A nanobody against a virion structural protein

The starting design was a 114-residue nanobody that had no reliable modelled position on its target, a virion structural protein. All structures and binding outcomes described here were computed, with no affinity measurements behind them. Residues are numbered sequentially along each chain, rather than by an antibody convention.

Target: MNLATFQDAFNLLCGKLIGEGIHRKVFECRVRSDLVVKVEPEEDWRYFANVLEMRFWNDHEHYKKVADWLAPCEYLSPDGRILLQRRAAPITDRSMLPEQVPAFLSDLKPENFGLLDGRLVCLDYAMTIPNPATRLKKADWC

Starting nanobody: QVQLVESGGGLVQAGGSLRLSCAASGSTISDDVVGWYRQAPGKQRELVAAISSTGRTGYADSVKGRFTLSRDNAKNTVYLQMNSLKPEDTAVYYCNVFTKGDYWGQGTQVTVSS

Here is the predicted structure of the unmutated complex.
């Protein structure tokens, strides 16, 4: 299968639509059930979201104080429109939410988080401040 | 290992234009997403424009319609055409290859006087 074009990658990878926001649509990954596929529109300033998220992951993947709070990114397509990220389980009980989080996590909506390998992880960190502050702060969950 | 050299900055009056260049050596960047960032004194570095390997472009709202990205793969170079410049565009401008994010050049200073 040639994945050089967006349409080929979309047809191969995208299963059921499971989420949609301002920046991206999120699909189940057809070839890996432990991944989600984040898809950006063709032309928009929102084009940056996949690139920014992959960049943040790449910059911090070896720094556990940041990386342990993130759903890992695994692939970014050459045109930036397709991002593969580890799939986390939804938060079904607010008691799963920690009382403290690192300061760099500023948009504390439970739908932006999930459970992965026993950890609470952020699912959408495309707009996170560069140079993340890791001191723990009291979490004000929405 | 890629090396990136930004050039084309300078002092310009508001309403003017500059064309920045990002020349890469040591590795071909034609297959990568390249972004232009800027950092004003006391501010965080922000992404202002990006161009994909297929030539698709994206721009921050603050520069959309005024800045235009292009690439010349034969020269291994990406260009940022900046028109209708404003004092708020004053910053050091950097390019970066997203899949090789540890490499930042010295940047090129753009100063827009009112």
């Amino acid at each position: 299968m040639n994945l050089a074009t967006f349409q080929d990658a979309f047809n191969l990878l995208c299963g059921k639509l499971i989420g949609e926001g301002i920046h991206r649509k999120v699909f189940e990954c057809r070839v890996r059930s432990d991944l989600v596929v984040k898809v950006e529109p063709e032309e928009d300033w929102r084009y940056f979201a996949n690139v920014l998220e992959m960049r943040f992951w790449n910059d911090h993947e070896h720094y556990k104080k940041v990386a342990d709070w993130l759903a890992p990114c695994e692939y970014l397509s050459p045109d930036g429109r397709i991002l593969l990220q580890r799939r986390a389980a939804p938060i079904t009980d607010r008691s799963m939410l920690p009382e403290q989080v690192p300061a760099f996590l500023s948009d504390l909506k439970p739908e932006n988080f999930g459970l992965l390998d026993g950890r609470l992880v952020c699912l959408d960190y495309a707009m996170t401040i560069p140079n993340p502050a890791t001191r723990l702060k009291k979490a004000d969950w929405c | 290992q890629v090396q990136l050299v930004e050039s084309g900055g300078g002092l310009v009056q508001a309403g003017g234009s500059l064309r920045l260049s990002c020349a890469a050596s040591g590795s071909t960047i034609s297959d990568d997403v390249v972004g232009w960032y800027r950092q004003a004194p006391g501010k965080q570095r922000e992404l202002v424009a990006a161009i994909s390997s297929t030539g698709r472009t994206g721009y921050a709202d603050s520069v959309k319609g005024r800045f235009t990205l292009s690439r010349d793969n034969a020269k291994n170079t990406v260009y940022l055409q900046m028109n209708s410049l404003k004092p708020e565009d004053t910053a050091v401008y950097y390019c970066n290859v997203f899949t090789k994010g540890d490499y930042w050049g010295q940047g090129t200073q753009v100063t827009v006087s009112s």

The first variant carried R56→K in CDR2, where the arginine had no assignable contacts. Predicted binding was weaker. The lysine version also lacked a defined placement, so the structures offered no explanation.

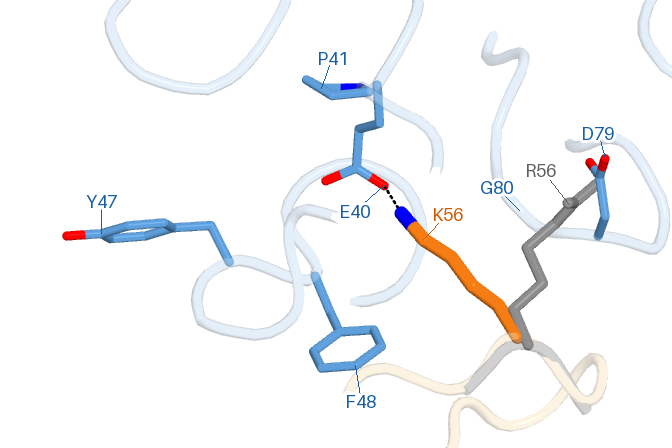
R56→K near target E40, Y47 and D79, with the designs superimposed; in close-ups the old side chain is gray, the new one orange and target residues blue. In every panel, a dashed line is a polar contact in that particular model; the discussion ignores those that don't recur across predictions.

S52→A removed a hydroxyl from another CDR2 residue with no known partners. This variant was predicted to bind much more tightly and became the parent sequence. The nanobody now adopted a well-defined pose, with A52 against target loop residues W45 and D79. A methyl group probably suited this spot beside the tryptophan because it could be buried without needing a hydrogen-bond partner.

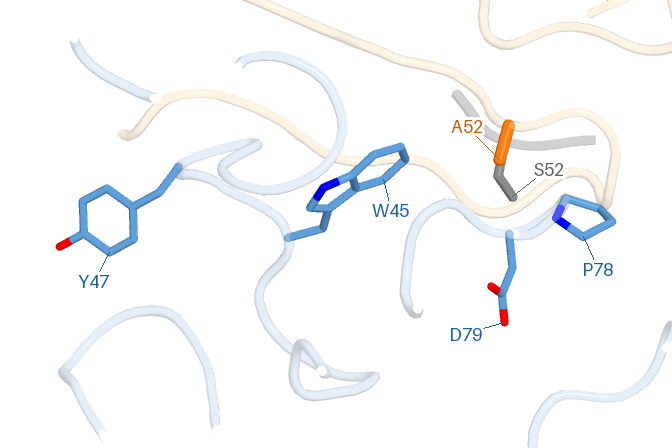
S52→A beside target W45, P78 and D79.

A52→L enlarged the side chain lying against target W45 and D79. The mutation was predicted to be very harmful, and the defined pose disappeared. Taken with the serine result, this suggested a space that required a residue both nonpolar and small.

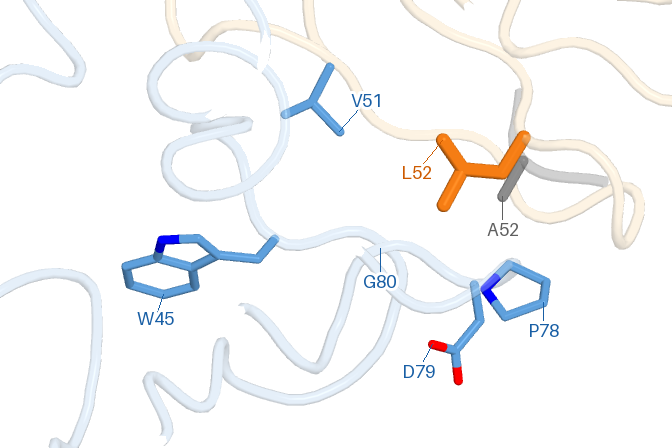
A52→L among target W45, V51, P78 and D79.

G58→V added a branched side chain in CDR2, where glycine had only brushed target W45 and F48. Predicted binding was far weaker, with no dependable placement. Valine may have crowded the aromatic rings or strained a backbone shape that glycine allowed.

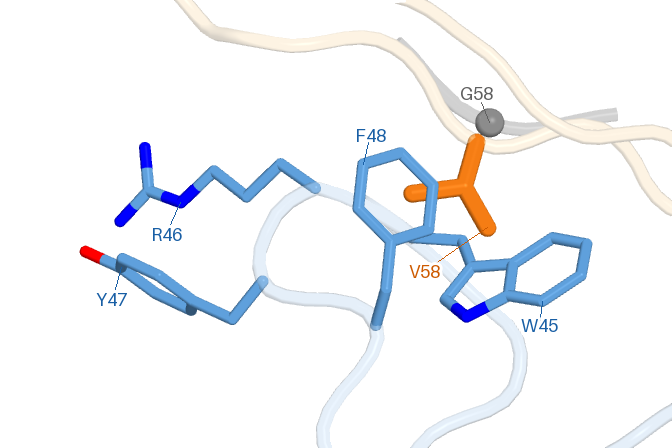
G58→V near target W45 and F48, with the designs superimposed.

N96→Y replaced a CDR3 asparagine that both lay against and hydrogen-bonded to R55 on a target helix. The variant scored below the parent sequence. Tyrosine kept the packing but lost the hydrogen bond, a plausible cost. The interface also shifted elsewhere: binder T54 left target P78 and D79, and binder R45 approached the like charge of target R55, although binder R56 gained a salt bridge to target E40.

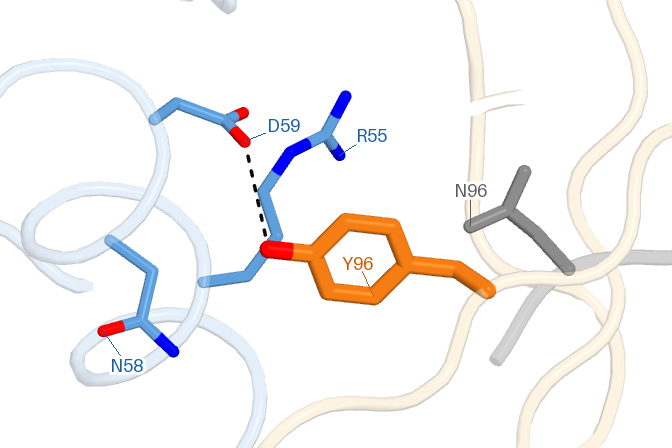
N96→Y beside target R55, N58 and D59.

In CDR1, V33→I added one carbon to a side chain resting on target V51. The result was a better predicted binder and the new parent sequence. Isoleucine made light contact with target W45, V51, L76, S77, P78 and G80, while binder S53 lost its hydrogen bonds to the target P78 backbone. Wider reach across this largely nonpolar patch may have outweighed that loss.

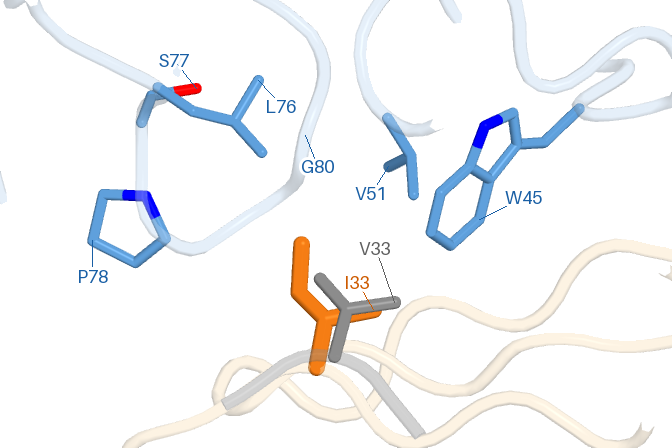
V33→I among target W45, V51, L76 and P78.

F98→I exchanged a CDR3 ring that contacted target V51, M54, R55 and L76 for a smaller aliphatic group. Predicted binding was essentially unchanged, and the mutation was not kept. Of those partners isoleucine retained only V51, against which binder I33 now also settled. The aromatic ring appeared to be dispensable.

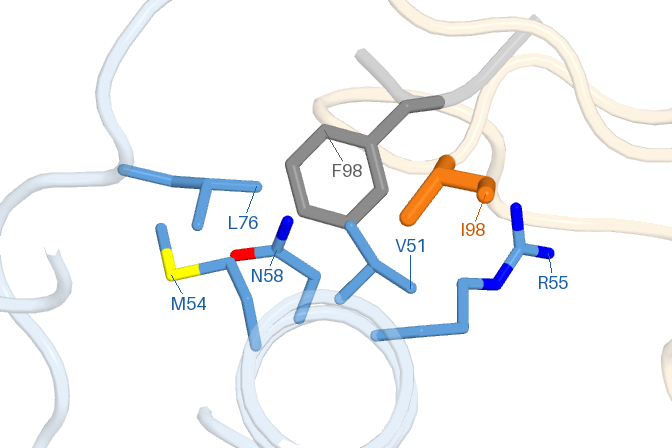
F98→I near target V51, M54, R55 and L76.

The next variant combined A50→E/I51→S/G58→S in CDR2. A50 had rested on target W45 and F48, G58 had grazed the same pair, and I51 had no consistent target partner. The combination was predicted to bind far more weakly and had no reliable pose. A carboxylate against aromatic rings, loss of a hydrophobic residue supporting the loop, or crowding at position 58 could each have contributed.

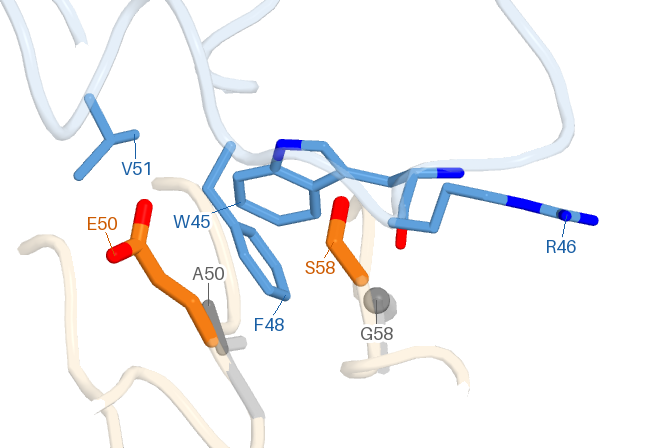
A50→E/G58→S near target W45 and F48, with the designs superimposed.

I33→Y/T57→I/F98→D altered all three CDRs. I33 had lightly touched the patch around target V51 and P78, T57 had skimmed target W45, and F98 had met the target helix and L76. This was a much poorer predicted binder, lacking a defined placement. Tyrosine may have been too bulky, or aspartate too costly to bury against nonpolar groups, but their effects could not be separated.

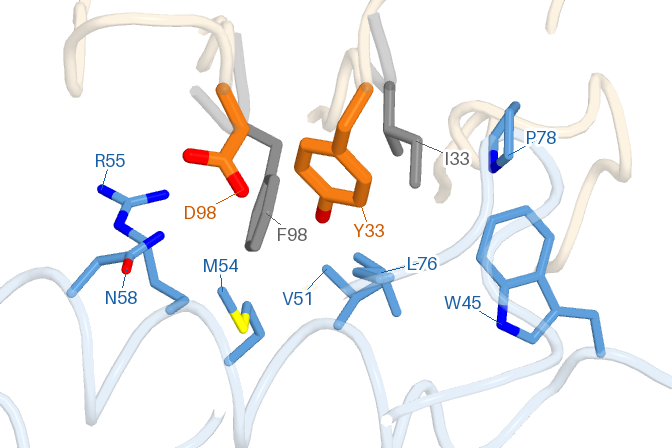
I33→Y/F98→D near target W45, V51, M54 and L76, with the designs superimposed.

Another variant carried A52→S/R56→Y/D102→W. A52 had contacted target W45 and D79, and D102 had sat near the like charge of target D59. R56 had hydrogen-bonded to the backbone of target P41, E42 and D79 while lying against target W45 and the similarly charged R81. The variant scored far below the parent sequence, and no clear pose remained. Restoring the starting serine and removing the arginine were both plausible causes, masking any benefit from relieving repulsion at position 102.

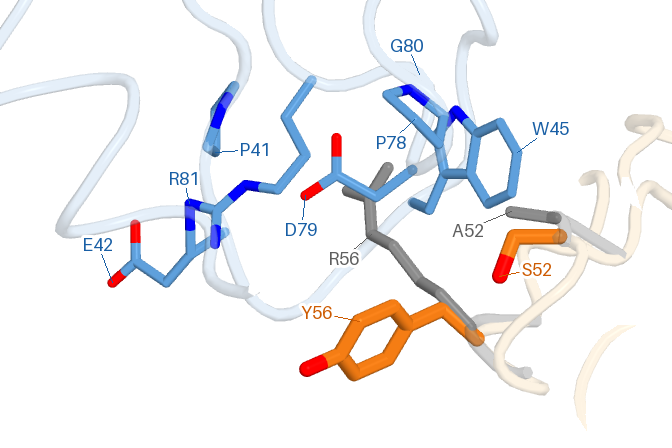
A52→S/R56→Y near target E42, W45, D79 and R81, with the designs superimposed.

R56→Y was then made alone, replacing the arginine that bridged the target's loops at P41, E42 and D79. Predicted binding was much weaker, so this one mutation sufficed to abolish the pose. A guanidinium group can donate hydrogen bonds to several backbone carbonyls at once, which tyrosine cannot. Lysine's earlier showing, though in an unplaced design, also suggested that positive charge was not enough.

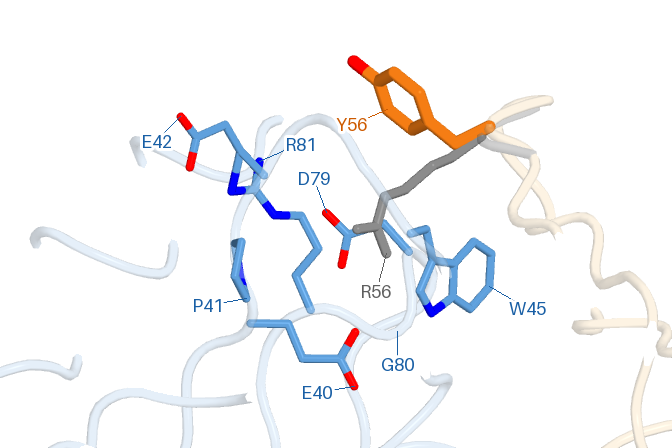
R56→Y near target P41, E42, W45 and D79, with the designs superimposed.

A50→P introduced a ring where alanine met target W45 and F48. It was predicted to be strongly harmful. Proline kept both contacts, but binder Y59 lost its backbone pairing with target W45, binder D61 lost its salt bridge to target R46, and binder T54 left target P78. Proline probably distorted the strand leading into CDR2, at a cost that new packing by binder I33 and Q44 did not repay.

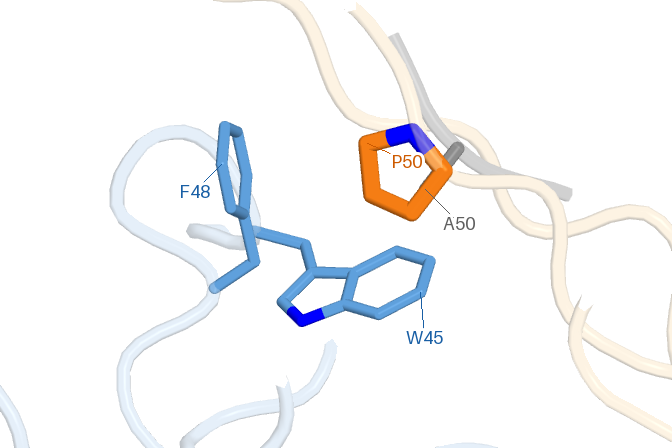
A50→P beside target W45 and F48.

G101→D placed an acid in CDR3, where the glycine backbone had hydrogen-bonded to target R55. The mutation was predicted to be harmless but no improvement, and was set aside. Aspartate found no lasting partner, while binder I33 packed more closely on target V51, L76 and P78. The lost bond was apparently minor or compensated.

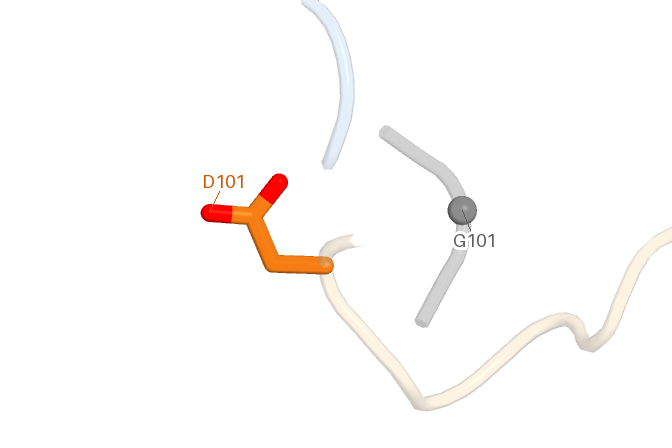
G101→D with the designs superimposed and no target residue near enough to draw.

T57→I/F98→I/T99→Q changed the threonine skimming target W45, the phenylalanine against target V51, M54, R55 and L76, and a threonine without steady contacts. Predicted binding was stronger, and all three mutations entered the parent sequence. I57 still only grazed W45, while I98 met V51 and M54, and Q99 reached L76. The backbones of both CDR3 residues hydrogen-bonded to target N58, and binder K100 and W104 gained bonds to target R55 and D59, respectively. CDR3 seemed better seated along the helix. Since F98→I alone had been neutral, the gain probably involved one or both of the other mutations.

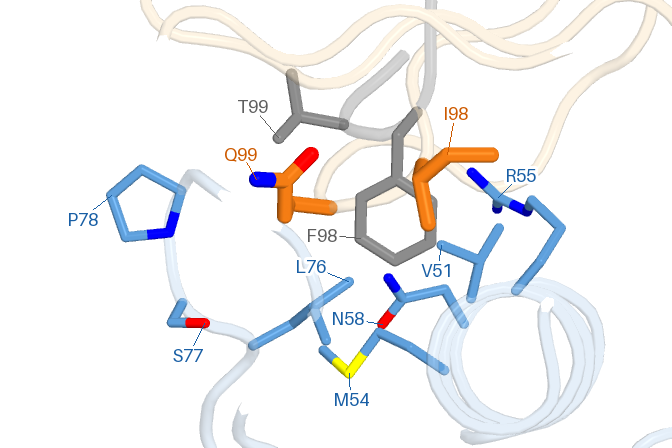
F98→I/T99→Q near target M54, R55, N58 and L76.

I98→V trimmed a carbon from the residue that contacted target V51 and M54 and bonded through its backbone to target N58. The variant was predicted to bind more tightly and became the parent sequence. Valine lay against target M54 and L76, and its backbone bonded to both R55 and N58. Binder Q99 and R56 gained bonds to the target backbone at L76 and E43, respectively, although binder K100 lost its bond to target R55. The smaller side chain may have let CDR3 sit closer to the helix.

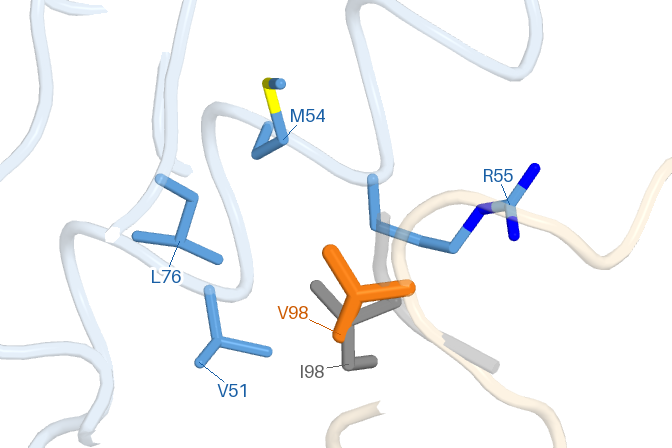
I98→V among target V51, M54, R55 and L76.

Q99→E turned an amide into an acid at a residue that rested on target M54 and hydrogen-bonded to the target L76 backbone. The variant scored about level with the parent sequence, and glutamine was retained. Glutamate, normally unable to donate such a bond, only brushed target N58 and L76. The glutamine's contacts therefore seemed to add little on their own.

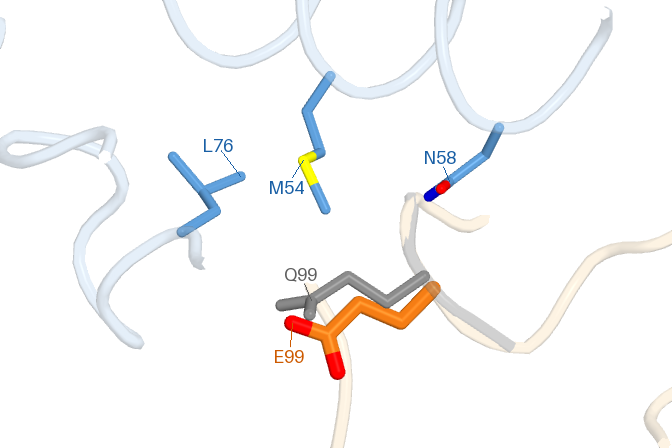
Q99→E near target M54, N58 and L76.

The best design carried V33→I/S52→A/T57→I/F98→V/T99→Q. It had a well-defined modelled interface and was a far better predicted binder than the starting nanobody.

Final nanobody: QVQLVESGGGLVQAGGSLRLSCAASGSTISDDIVGWYRQAPGKQRELVAAIASTGRIGYADSVKGRFTLSRDNAKNTVYLQMNSLKPEDTAVYYCNVVQKGDYWGQGTQVTVSS

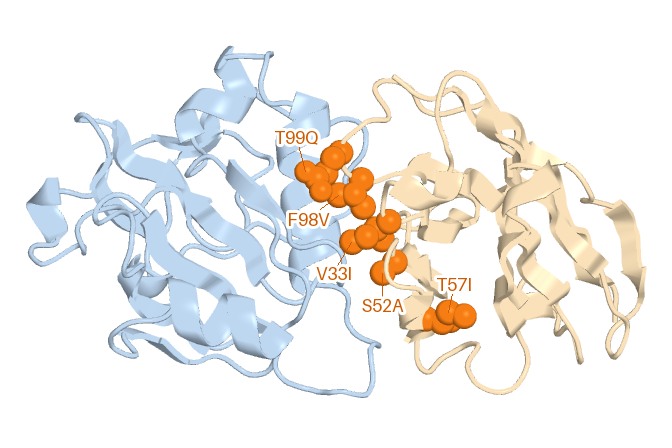
The final complex, with the target pale blue, the binder pale orange and side chains that differ from the start as orange spheres.

Against this target, the predictions favored close packing around its W45 and F48, with small residues in the binder's CDR2: alanine at 50 and 52, and glycine at 58. They favored arginine at binder position 56, bonding to the backbone of the target's loops. Binder Y59 paired with the target W45 backbone, and framework residues D61 and K64 formed salt bridges to target R46 and D44. The target's nonpolar V51, M54 and L76 were best served by modest aliphatic side chains, isoleucine at 33 and valine at 98, with the CDR3 backbone bonding to target R55 and N58. Binder positions 99 and 101 tolerated an acid. The changes to avoid were added bulk at 52 or 58, a hydroxyl at 52, proline at 50, tyrosine at 96, and loss of the arginine at 56.